The target is an acyl carrier protein from an unclassified Aquabacter.

Target sequence: MTTLSPGALRDWLVNYAATSLSMGKEDIPLDANFDTYGLDSVEVIVMAGVMEEAFEIEIDPSWFFDDPTINGVVAILGRRLAQEEEV

Starting binder: MSIELRYFAKLADVLKEQNPKLFKRLKEVVNEGITEEREDAFEELLDDIADYFEARGEILEEIFGVKIPEKDRYEVVRRIMKEGILKLLKLISQ

Structure prediction before any mutation:
């Protein structure tokens, strides 16, 4: 059930954050830095690792720290995965 | 991610689920950084995480994809956690 569309990536990240922080999905900000609502660096690296496994992709952890928002990560993943598909 | 960070992330994920106290201590060490004053807390954290996983060979086998002999579990886990913490600290300091 893991698809690679931008919407699926965003929904996965929202669900992960909501579950991890015991927050409602509607309360997870898409454009706020992770650390401002409770996802610190350890949480982010764990999330990246779980995401690698769930989508069977390779993630560069810098993608989660350069623009550390859900929308930022979705944008970077969308670009990188499109490049890999061209092989 | 590098194989070292990948294994670090998997071990930390287990701690998040099964040992929230150790997970909280891991987060504190990373968030506060490692100074001379905090070196003892860092080393104690590594010892406690290694002790935790030494008793849990089945979990380690799932994470690493191979059986780790009992005599090697402590040092393998300790090294991965230490290197992972140091890499993460370097990554976030950029």

All structures and outcomes here are computed predictions, and none has been tested in the lab.

The first variant is D13G, in the binder's first helix, where Asp13 rests against the target's Val46. It is predicted to stabilize the complex and becomes the current lead. Gly13 only grazes Val46, while binder Leu5 gains contact with the target's Ile45 and Pro61. Removing a charged side chain from beside a hydrophobic one may let this helix settle more comfortably.

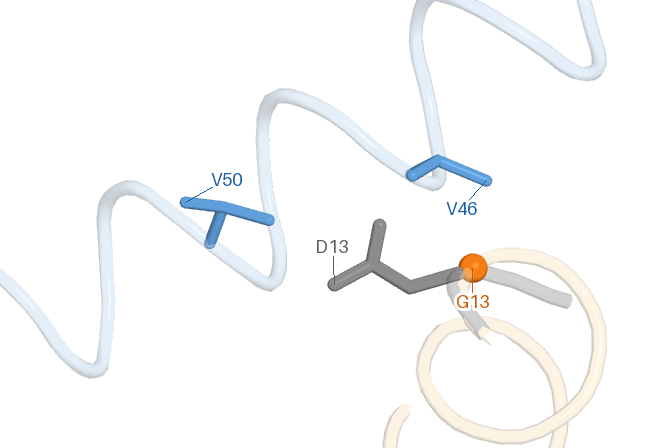
D13G beside target Val46 and Val50, with the old side chain in gray, the new one in orange and target residues in blue. Only one of the repeated predictions is pictured each time, with dashes for its possible hydrogen bonds; the text counts only contacts that most of the models share.

I92K, in helix 5, replaces an isoleucine that touches the target's Ser41 and Phe65. Predicted affinity stays about the same, so the D13G design remains the lead. Lys92 keeps Ser41 but loses Phe65, which suggests that this position's contact with the aromatic ring contributes little.

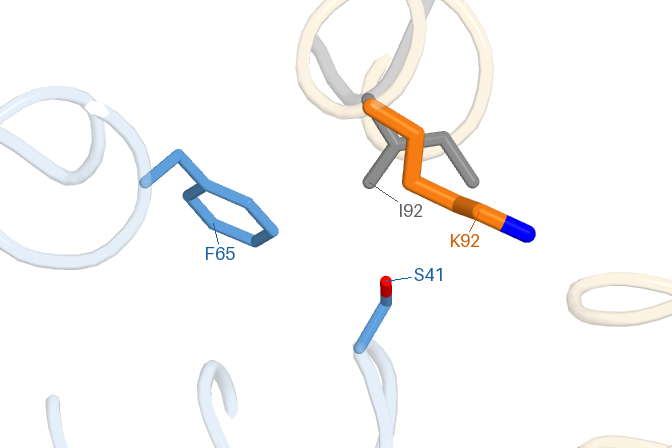
I92K with target Ser41 and Phe65.

K27L changes a helix 2 lysine that lies against the target's Asp40, Val42 and Glu43 and forms salt bridges with both acids. The replacement is expected to reduce affinity sharply and is dropped. Leu27 reaches only Val42. Binder Ala9 gains the target's Ile45, but Leu5 loses it, and binder Lys16 loses its salt bridge to Glu43. Leucine can stand in for lysine's hydrocarbon stem, but the acidic patch probably needs the charged tip too.

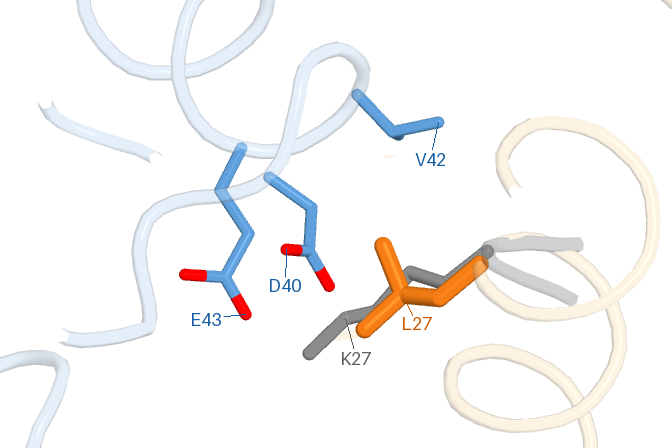
K27L with target Asp40, Val42 and Glu43.

In helix 1, F8V replaces a phenylalanine that leans on the target's Ile45. This is predicted to destabilize the complex, so Phe8 stays. Valine makes no lasting contact with the target, binder Leu5 loses Ile45 and Pro61, and binder Leu88 loses Ser41. The ring likely both covers Ile45 and supports the neighboring packing, jobs for which valine is too short.

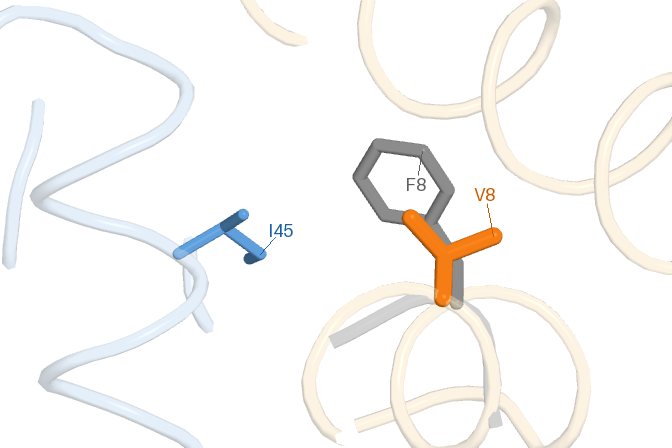
F8V with target Ile45.

A55G removes the methyl group of a helix 3 alanine that has no regular contact with the target. The modelled complex is about as stable as before, and the lead is unchanged. Gly55 also stays clear of the target. A hydrogen bond appears between binder Lys16 and target Tyr16, with no evident benefit.

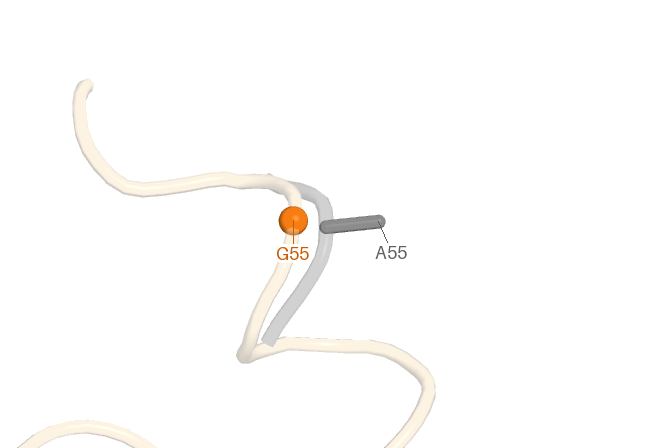
A55G, with no target residue near enough to draw.

G13I puts a branched hydrophobic side chain where the lead's glycine just brushes the target's Val46. Affinity is expected to fall, and glycine is retained. Ile13 meets the target's Val46, Gly49 and Val50, but binder Met1 loses its backbone hydrogen bond to Glu52 and binder Leu5 loses Ile45. Since glycine beats both aspartate and isoleucine, space seems to be what matters: a side chain here may prop the helix away from its other partners.

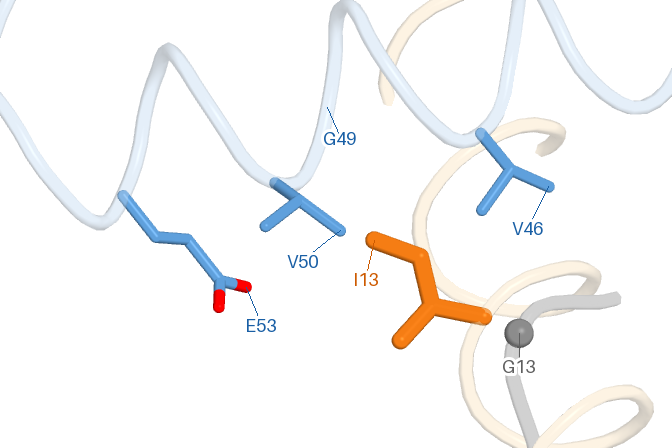
G13I with target Val46, Gly49, Val50 and Glu53.

E32K reverses the charge of a helix 2 glutamate that sits outside the interface. It makes no appreciable difference to predicted affinity and is not carried forward. Lys32 does not engage the target either, so positive charge alone apparently achieves little without an acidic partner in reach.

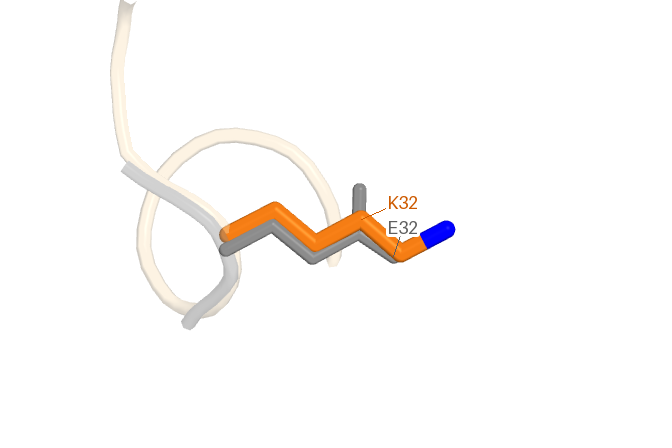
E32K, with no target residue close enough to show.

E43L concerns the binder's own Glu43, in helix 3, which makes no sustained contact with the target. Computed stability is essentially unchanged, and the glutamate stays. Leu43 is likewise off the interface, which probably explains why trading a charge for a hydrophobic group matters so little.

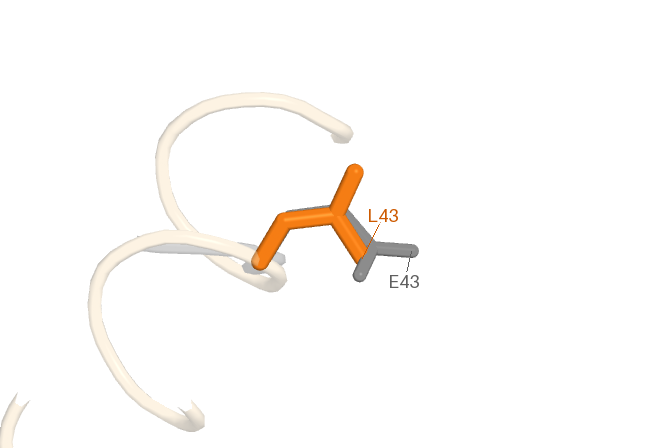
E43L in the binder, with no target residue within drawing range.

L88T, in helix 5, substitutes a smaller, polar residue for a leucine nestled against the target's Ser41, Val42, Ile45 and Phe65. The variant is predicted to stabilize the complex, making D13G/L88T the current lead. Thr88 only skims Ser41 and Ile45, while binder Ala9 now reaches Ile45. The contacts alone don't explain the gain, though reduced bulk may let helix 1 sit closer.

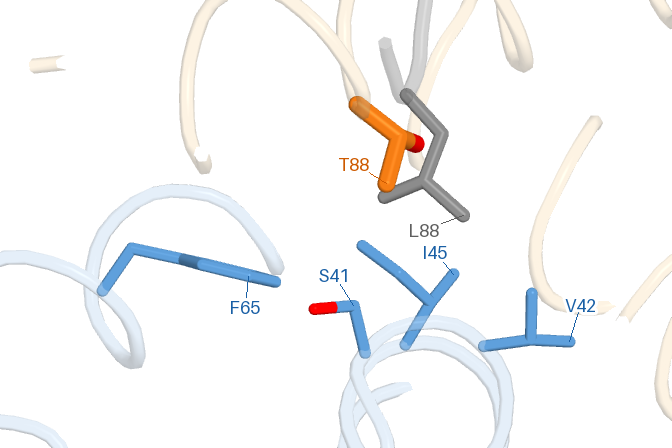
L88T with target Ser41, Val42, Ile45 and Phe65.

K27V returns to the lysine that spans the target's Val42 and pairs with its Asp40 and Glu43. Valine is expected to reduce affinity, so the lead stands. Val27 touches only Asp40, the lysine's salt bridges are gone, and binder Asn31 loses its hydrogen bond to Asp40. As with leucine, the likely problem is an uncharged side chain facing acidic ones.

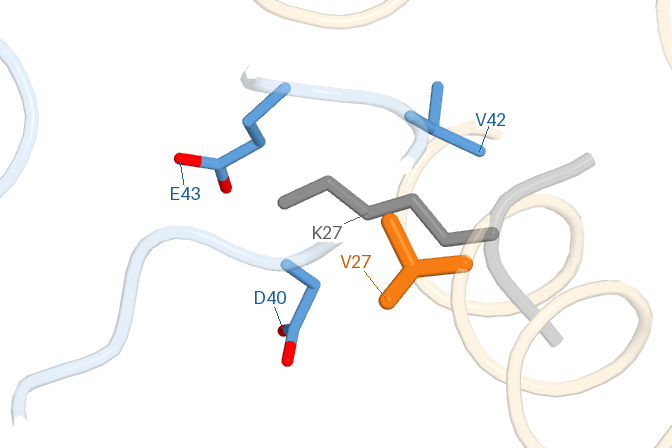
K27V with target Asp40, Val42 and Glu43.

L91F enlarges a helix 5 leucine that contacts the target's Ser62 and Phe65. The model predicts a less stable complex, and Leu91 is kept. Phe91 holds the same partners and adds the target's Ile45 and Pro61, so lost contact is not the explanation. The rigid ring may crowd a patch that binder Leu5 already occupies.

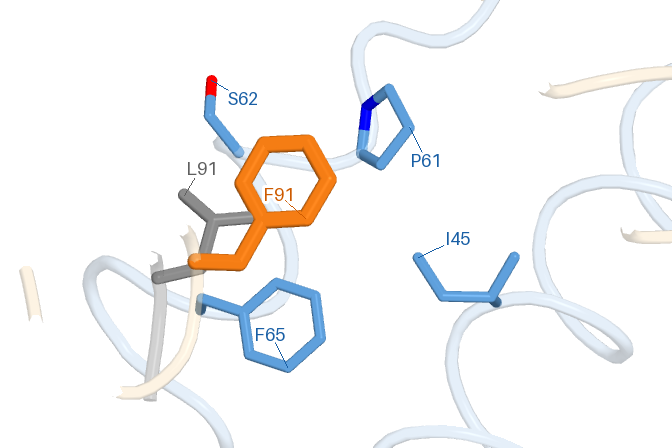
L91F with target Ile45, Pro61, Ser62 and Phe65.

L5N places an amide in helix 1, where Leu5 fits against the target's Ile45, Pro61 and Ser62. It is predicted to destabilize the complex severely and is set aside. Asn5 retains just a glancing contact with Pro61. Asparagine is close to leucine in size, but its polar end is presumably a poor match for this largely hydrophobic surface.

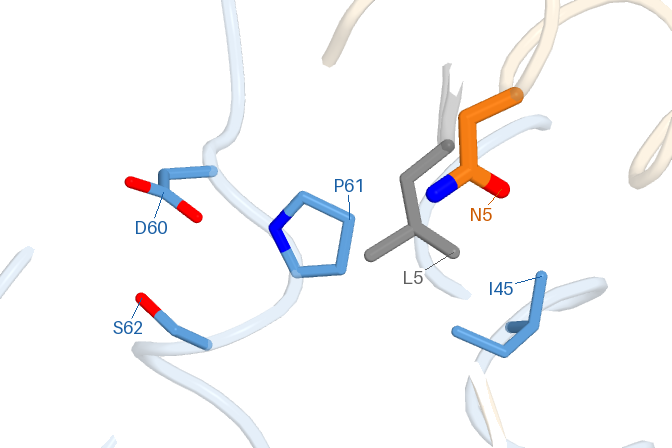
L5N with target Ile45, Asp60, Pro61 and Ser62.

In helix 2, L26H swaps out a leucine that touches the target's Val42. A large drop in affinity is expected, so leucine remains. His26 still contacts Val42, and the contacts give no clear reason for the drop. Possibly the flat, polar imidazole suits the valine poorly or disturbs the binder's own packing.

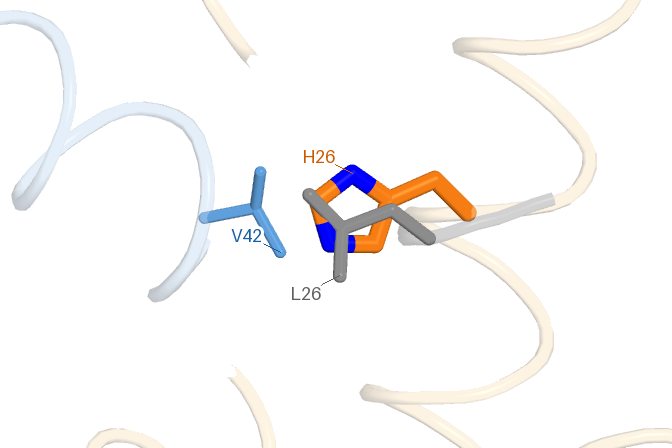
L26H with target Val42.

K16I replaces a helix 1 lysine that hydrogen bonds to the target's Ser20 and forms a salt bridge with its Glu43. This is predicted to destabilize the complex greatly, and the lead keeps Lys16. Ile16 lies against the target's Val46 instead. Binder Phe8 gains Val42, but binder Lys27 loses Val42 and binder Asn31 no longer rests against Asp40. The new hydrophobic contacts apparently cannot repay the loss of lysine's polar interactions.

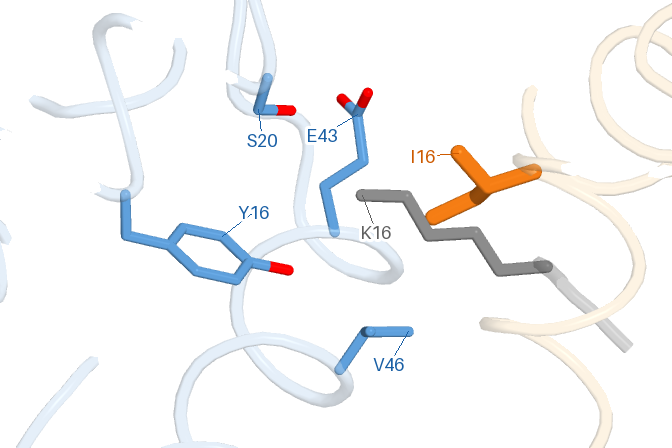
K16I with target Tyr16, Ser20, Glu43 and Val46.

K27I tries isoleucine in place of the lysine that bridges the target's Asp40 and Glu43 alongside Val42. Expected affinity is reduced, and the variant is not adopted. Ile27 still touches Asp40 and Val42 but cannot form salt bridges. Binder Lys16 also loses its bridge to Glu43, and binder Asn31 lets go of Asp40, suggesting that Lys27 helps hold the surrounding polar network together.

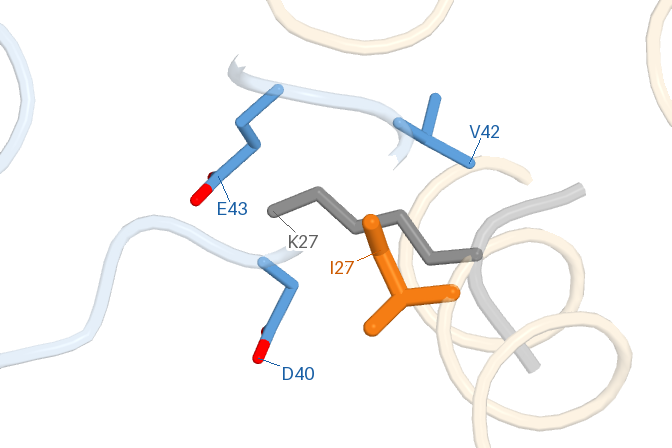
K27I with target Asp40, Val42 and Glu43.

K27Y offers an aromatic ring and a hydroxyl where Lys27 meets the target's Asp40, Val42 and Glu43. The replacement is predicted to destabilize the complex heavily, leaving the lead as it was. The model cannot place this binder reliably, so its contacts cannot be interpreted. Tyrosine lacks a positive charge, like every other replacement tried here, and that is the likeliest shared cause.

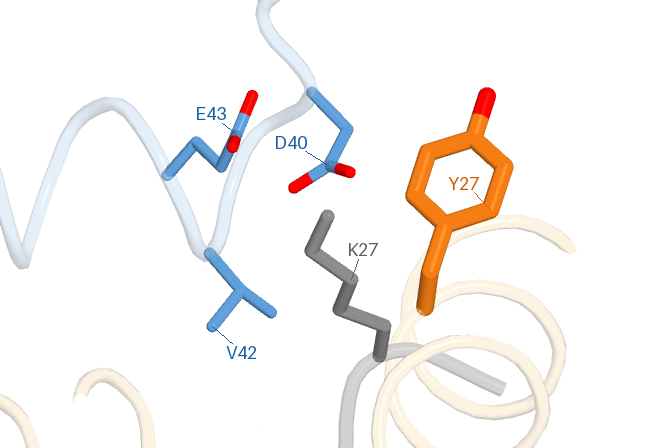
K27Y with target Asp40, Val42 and Glu43.

The best design overall is D13G/L88T. It is predicted to form a much more stable complex than the starting binder, and its interface is modelled with confidence.

Final binder: MSIELRYFAKLAGVLKEQNPKLFKRLKEVVNEGITEEREDAFEELLDDIADYFEARGEILEEIFGVKIPEKDRYEVVRRIMKEGILKTLKLISQ

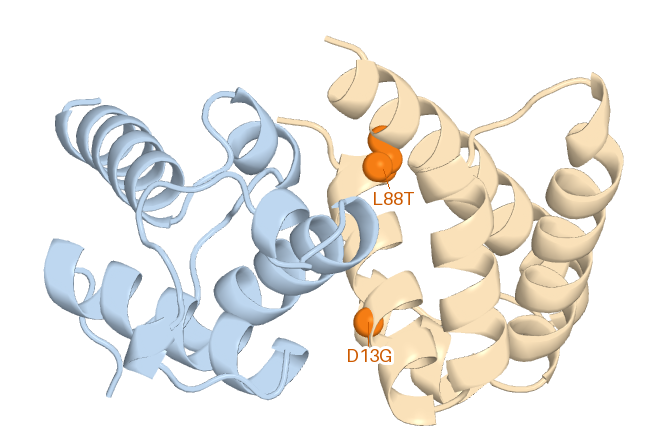
The final complex, with the target in pale blue, the binder in pale orange and the positions changed from the start as orange spheres.

The predictions favor a binder that covers the target's hydrophobic Val42, Ile45 and Pro61 and meets the nearby acids with lysines. On the binder, that means leucine at position 5 against Ile45 and Pro61, a large ring at 8 against Ile45, and leucine at 26 against Val42. Lys27 pairs with the target's Asp40 and Glu43, and Lys16 with its Glu43 and Ser20. In the final model, binder Phe23 and Val30 also cover Val42, Asn31 hydrogen bonds to Asp40, and Arg6 and Lys10 engage the target's Glu52, with Lys10 also reaching Glu53, though these binder positions were never varied.

Elsewhere the predictions favor modest size: glycine at binder position 13, threonine at 88, and leucine over phenylalanine at 91. The replacements tried at binder positions 32, 43, 55 and 92 make little difference. They argue against polar residues at 5 or 26, a short side chain at 8, and uncharged ones at 16 or 27. Adding bulk simply to touch more of the target is also disfavored, since at 13 and 91 it lowers predicted affinity.